Engineer: The target is a DUF2019 domain-containing protein from Agromyces badenianii, possibly just one domain of it: MAQDVEELVAQYRDLLVQRSMESARPSVANKLFDRNHAIHKILRESDEGRRAISGLMDDDVDAVRLAAAVHTLQWDPVAAERVLEDIETGPGLVAFDAKWTLREYRDGNLNLDW

The starting binder is a nanobody: EVQLVESGGGLVQPGGSLRLSCTASGMLSNIAAMGWYRQAPGNQRELAATITNSLIIAYADSVKGRFTISRDKNTVYLQMNSLKPEDTAVYYCHLIQLTASGEEEEYWGQGTQVTVSS

Modelled complex:
Amino acid sequence: MAQDVEELVAQYRDLLVQRSMESARPSVANKLFDRNHAIHKILRESDEGRRAISGLMDDDVDAVRLAAAVHTLQWDPVAAERVLEDIETGPGLVAFDAKWTLREYRDGNLNLDW
Amino acid sequence: EVQLVESGGGLVQPGGSLRLSCTASGMLSNIAAMGWYRQAPGNQRELAATITNSLIIAYADSVKGRFTISRDKNTVYLQMNSLKPEDTAVYYCHLIQLTASGEEEEYWGQGTQVTVSS
């Protein structure tokens, strides 16, 4: 009972790492994403869970860092925007996702309740 | 060049449902986002829904809770439930991909008509 957050954040991270390796199998990648999203919805309900996700904004895996920043927009937009702006300076699809996320967040279009 | 082929539009009564699909083909590279924009007569084209390569999703407020976007490889889907007359528009498939040098390329479909009328 007392360690649910620690176990859940480890699953949160592991699902994102696994998903990043499934580019050739979109249906598997989508299921991993859905499971990560469900865990995020549980974690975001407590201070401890929110801090656990936000701590992953320092992770060394880009997919984890990006997802943690996207979710942290819901409770600490200043910190999350700084991380997304940093990710945006890099190359490739991860940088595009950060730029795109910031734009849609600022326009009020981002949906994290699905 | 990239081609976007939409399907699934049509005429439906208020409260009804439609499912749009759009398949990208041709000289595909790193698809960064796919989505749907719509344009009603006399209005500017506006976002309905978009989804990124990392499956981050955005919806316009006017469709939130009623429309669901999803993507499988080169195909994007829009499930439209609880349709209202104000959803009447031409729906355009939209794709952004990244070139090898990291430049964004944007493509649009020809559009599919959705008409919600009693």

How does it sit?

Analyst: Numbering each chain sequentially, the nanobody's CDR1 and CDR3 loops meet the target's helical residues L93 and F96. CDR2 covers target W100 and hydrogen-bonds to target R19 and D97. Every structure and outcome here is computed, with no affinity measurement behind it.

Engineer: What about Y59F with L98A? Binder Y59 rests on target N111, and binder L98 on target G92, L93 and F96.

Analyst: The mutant ranks far worse than its parent, the best design so far, and has no reliable pose. Shortening leucine probably uncovers a hydrophobic patch, but the lost tyrosine hydroxyl could also matter.

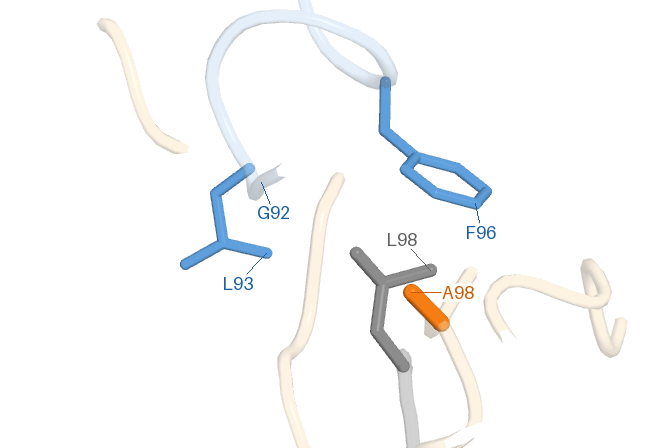
L98A beside target G92, L93 and F96, with the old side chain gray, the new one orange and target residues blue. Throughout, dashed lines are the polar contacts of just the one model drawn; a bond that most other predictions lack is treated as absent in the text.

Engineer: And A32L with T50S? The alanine touches target F96, the threonine target W100.

Analyst: Predicted binding is reduced. Leucine still meets F96, but serine only grazes W100, and binder L98 leaves L93 and F96. Either crowding at 32 or the missing methyl at 50 could explain it.

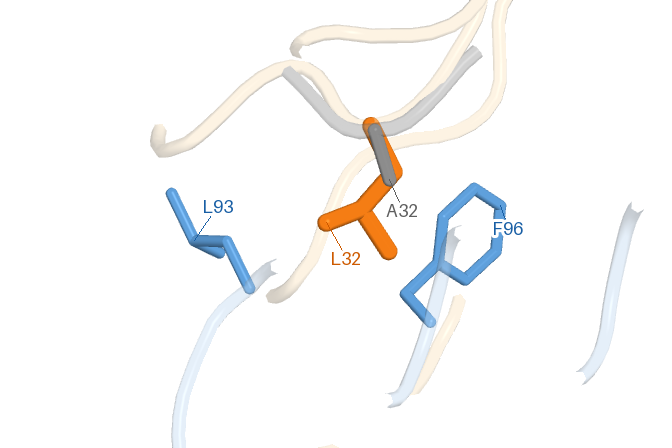
A32L near target L93 and F96.

Engineer: Binder S54 hydrogen-bonds to target D97 and, through backbone, R19. What does S54N do?

Analyst: Predicted binding is essentially unchanged, so the parent stays. Asparagine bonds to D97 and packs against it but gives up R19, perhaps an even trade.

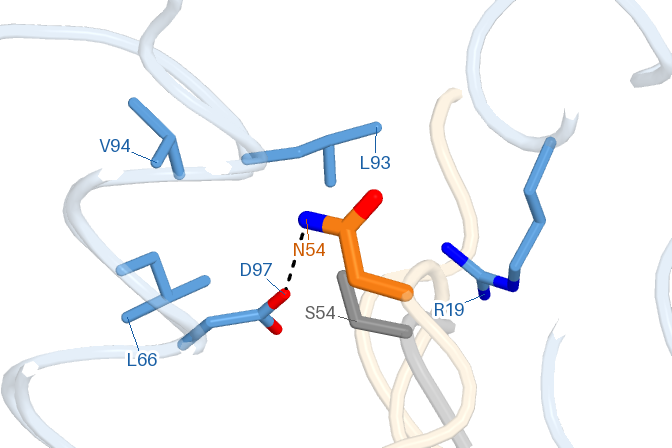
S54N with target R19, L66, L93, V94 and D97.

Engineer: What about A32K, at the alanine against target F96?

Analyst: It is far less likely to bind, by the model, and no dependable pose emerges. A long, charged side chain probably fits poorly against this aromatic ring.

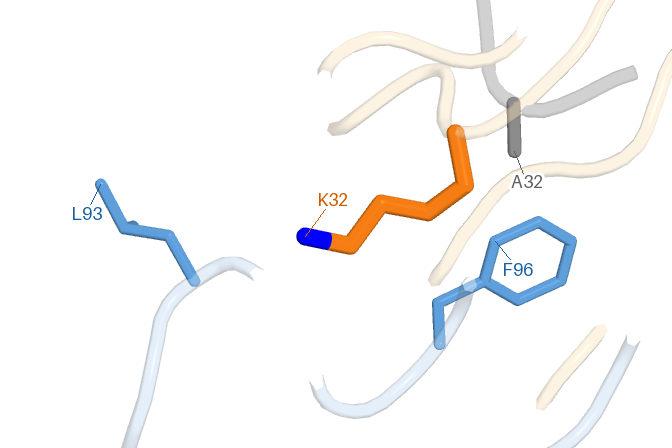
A32K near target L93 and F96.

Engineer: And T50R, replacing the threonine on target W100?

Analyst: That is expected to hurt. Arginine keeps W100 and forms a salt bridge with target E104, but binder T52 loses W100 and binder L55 loses target R19. Its bulk may unsettle CDR2.

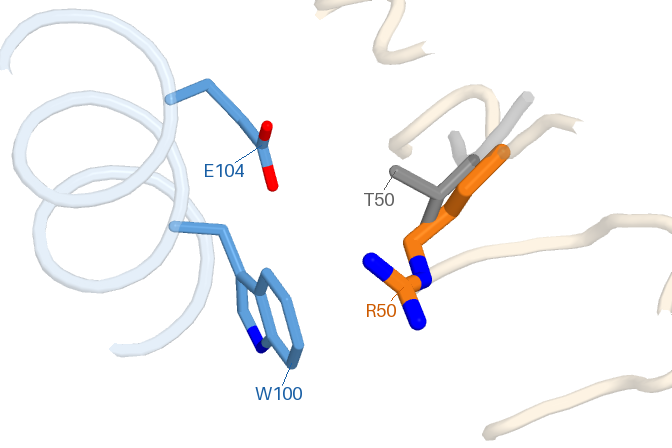
T50R with target W100 and E104.

Engineer: Binder N30 in CDR1 lies against target L93. How does N30Y fare?

Analyst: It ranks worse. Tyrosine keeps L93 and reaches target S23, but binder T52 loses its bond to D97 and binder N53 leaves L93. The ring seems to gain contact at CDR2's expense.

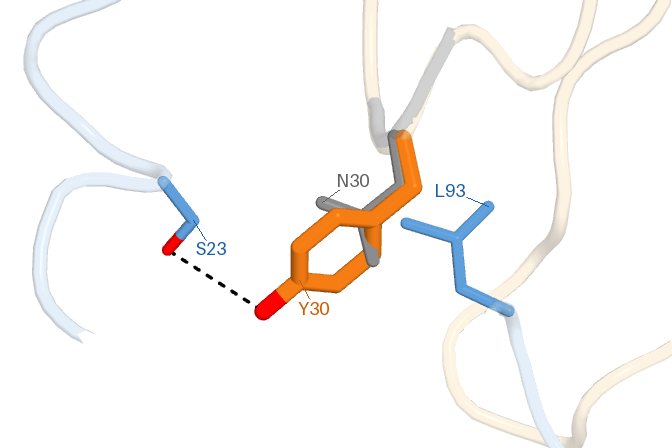
N30Y near target S23 and L93, with the old binder laid onto the new pose.

Engineer: Take A33I with E104V. Both binder residues touch target F96, and the glutamate pairs with target K99.

Analyst: Predicted affinity decreases sharply, leaving no trustworthy pose. Valine cannot form that salt bridge, and isoleucine may crowd F96, but their effects can't be separated.

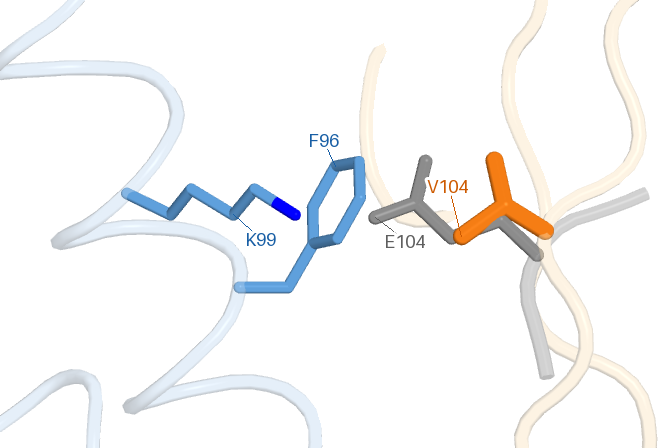
E104V beside target F96 and K99.

Engineer: What about N53H with S54G? Both old residues make backbone hydrogen bonds to target R19, while N53 also touches L93 and S54 bonds to D97.

Analyst: Predicted binding is improved, and this mutant becomes the parent. Histidine preserves both contacts, glycine makes a backbone bond to D97, and binder L55 leaves R19. Glycine's flexibility may help the loop settle, though histidine could contribute too.

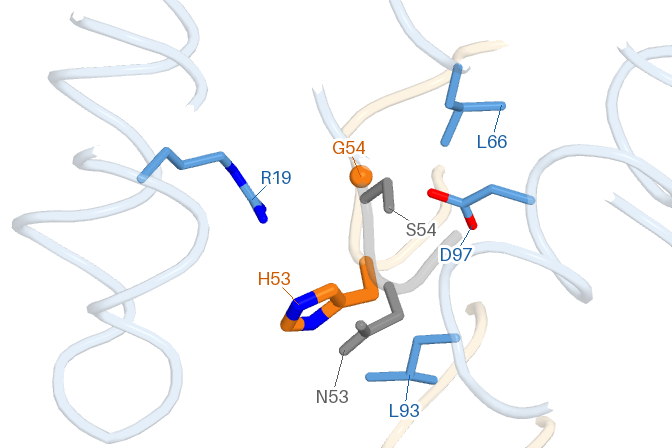
S54G and N53H with target R19, L66, L93 and D97.

Engineer: And A33V with G102D? The alanine touches target F96, while the CDR3 glycine has no lasting contact.

Analyst: Predicted affinity increases, so both carry forward. Valine spans F96 and W100, and aspartate meets target P91 and hydrogen-bonds to the G92 backbone. Binder T50 gains a bond to W100, and binder I56 reaches target T101. Snugger packing and a new polar anchor are both plausible causes.

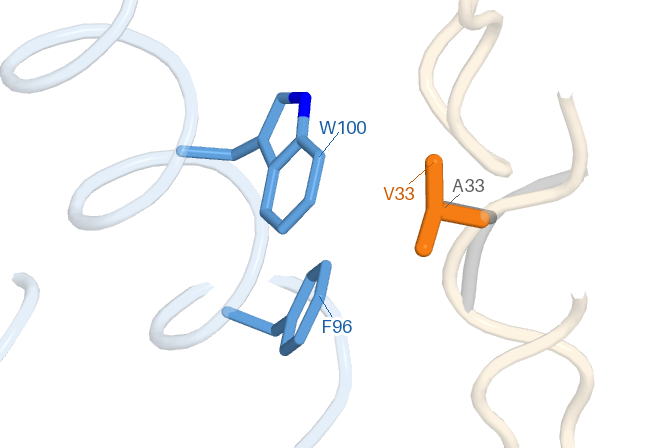
A33V beside target F96 and W100.

Engineer: How about V33I with Y59R? The valine spans target F96 and W100, while the tyrosine touches target N111 and pairs backbones with N109.

Analyst: This mutant ranks worse. Those contacts survive and arginine adds a bond to N111, but binder T50 loses W100 and I56 loses T101. Isoleucine may be too large, though arginine could be responsible.

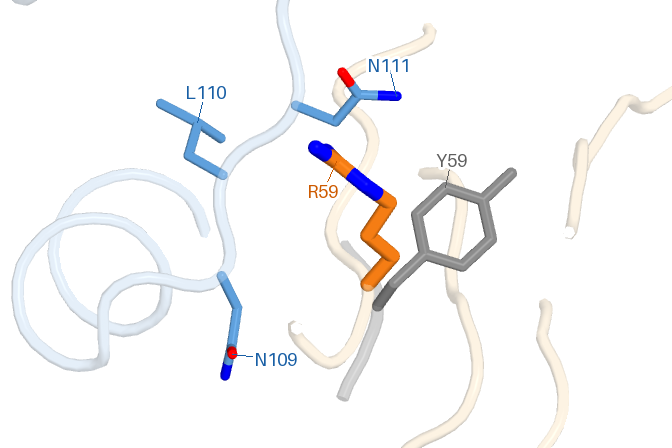
Y59R with target N109, L110 and N111.

Engineer: Binder I31 only brushes target L93. What happens with I31N?

Analyst: Predicted binding is greatly reduced. Asparagine contacts F96, while binder A32 loses that ring and T50 loses W100. Isoleucine may support CDR1's shape, which would explain so large an effect from a marginal contact.

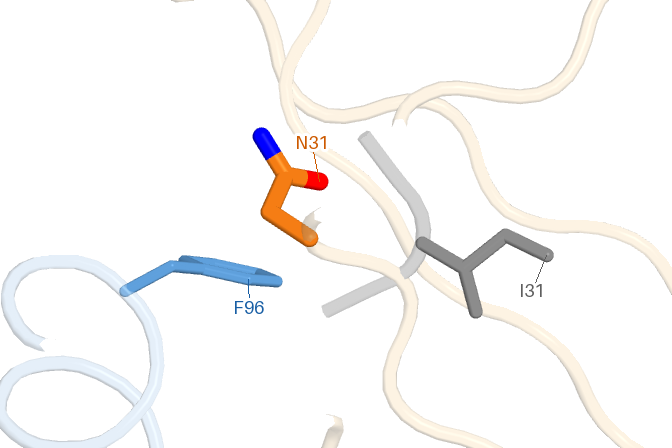
I31N near target F96, with the old binder laid onto the new pose.

Engineer: And V33D, at the valine against target F96 and W100?

Analyst: It is less likely to bind, by the model. Aspartate touches both rings, but the T50 bond to W100 and the I56 contact with T101 disappear. Burying a charge against aromatics is probably costly.

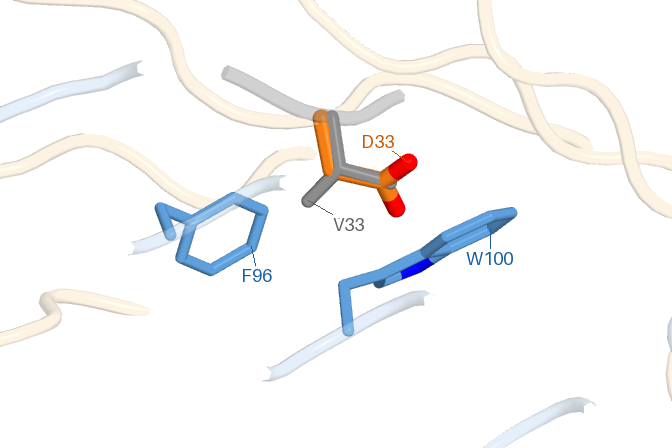
V33D beside target F96 and W100.

Engineer: What about I31D with L55I? Binder I31 skims target L93, and L55 leans on target F33.

Analyst: The pair ranks far worse, and its placement is uncertain. A polar residue at 31 again looks suspect, although isoleucine's branching at 55 may contribute.

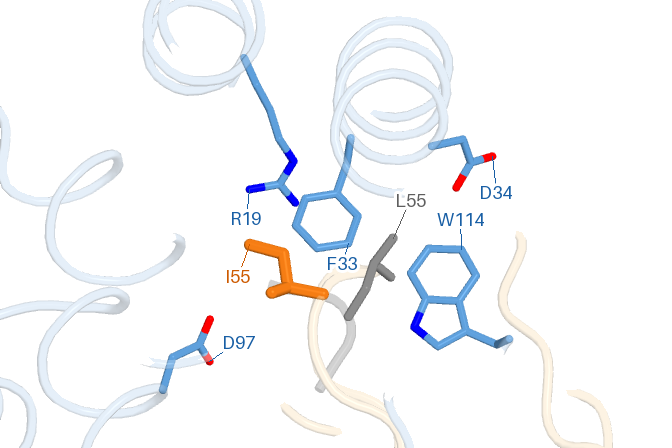
L55I with target R19, F33, D34, D97 and W114, the mutant laid onto the parent's pose.

Engineer: Binder G54 makes a backbone bond to target D97. What does restoring serine with G54S do?

Analyst: Predicted affinity decreases. Serine keeps that bond and adds another to D97, so the contacts don't explain the drop. The loop may prefer a conformation that glycine adopts more easily.

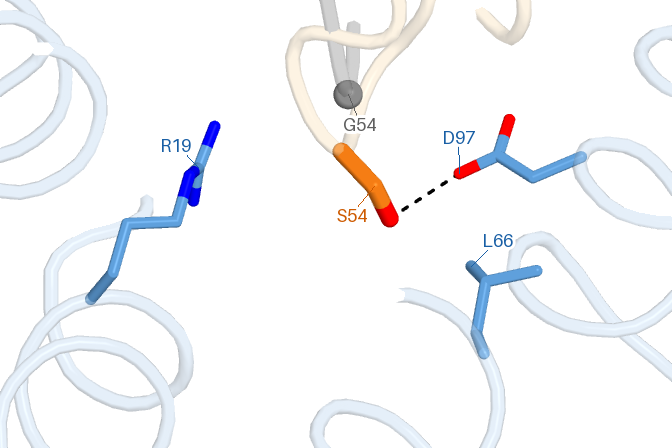
G54S with target R19, L66 and D97.

Engineer: And L55R, replacing the leucine on target F33?

Analyst: It is expected to help greatly and becomes the parent. Arginine retains F33, adds target W114 and forms a salt bridge with target D34. Its long chain and positive tip likely suit aromatic rings beside an acid.

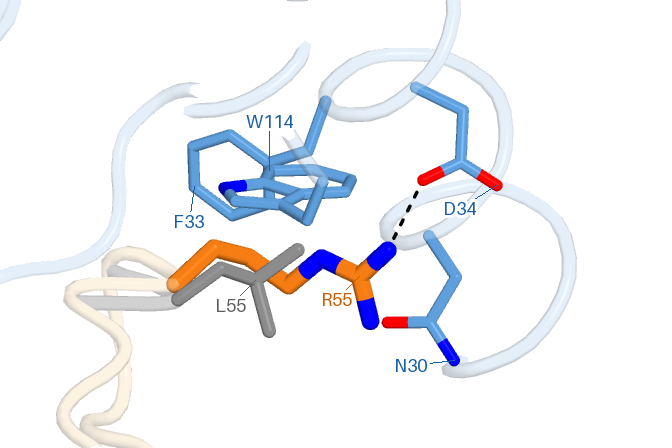
L55R with target N30, F33, D34 and W114.

Engineer: Binder I56 sits against target V70, D97 and T101. How does I56W do?

Analyst: It ranks about level, and the parent stays. Tryptophan adds target F33, A67, H71 and L112, but binder R55 and I57 both lose W114. The gains and losses may cancel.

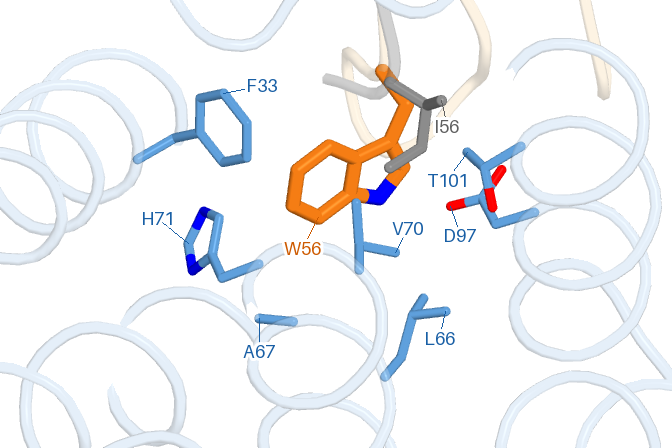
I56W with target F33, L66, A67, V70, H71, D97 and T101.

Engineer: What about A58Y with D102Q? Binder A58 touches target E104 and N109, while D102 meets target P91 and bonds to the G92 backbone.

Analyst: Predicted binding falls steeply. Tyrosine contacts target W100, T101, E104 and L110, and glutamine keeps G92 but loses P91. Binder R55 loses W114, I56 loses T101, and framework K64 loses its bond to target G108. Tyrosine may wedge the surfaces apart, though glutamine could share the cost.

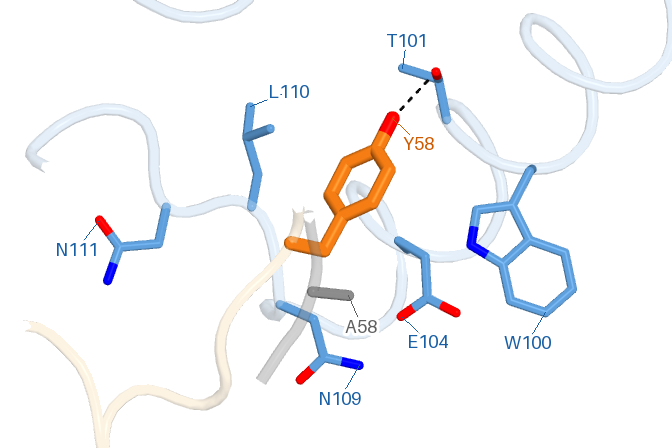
A58Y with target W100, T101, E104, N109, L110 and N111.

Engineer: Which design ranks best overall?

Analyst: The one carrying A33V, N53H, S54G, L55R and G102D. It ranks far better than the start, with a confidently predicted interface: EVQLVESGGGLVQPGGSLRLSCTASGMLSNIAVMGWYRQAPGNQRELAATITHGRIIAYADSVKGRFTISRDKNTVYLQMNSLKPEDTAVYYCHLIQLTASDEEEEYWGQGTQVTVSS

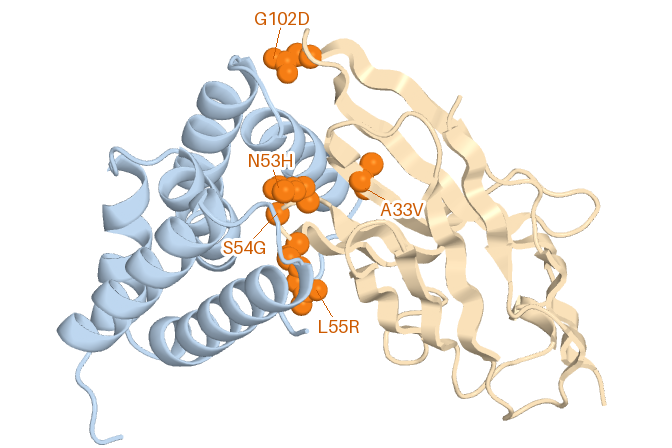
The final complex, with the target pale blue, the binder pale orange and side chains differing from the start as orange spheres.

Engineer: What does this target want from a binder?

Analyst: The predictions favor compact side chains over target L93, F96 and W100: binder A32, V33 and T50, flanked by L98, with I31 kept hydrophobic. They favor glycine at binder 54 beside target D97 and, most clearly, arginine at 55 against target F33, D34 and W114. Binder H53, A58, Y59, D102 and E104 supply surrounding contacts, though none is tested alone. They argue against charge at 32 or 33, polarity at 31, and bulk at 30 or 50, where new contacts come at the cost of neighboring ones.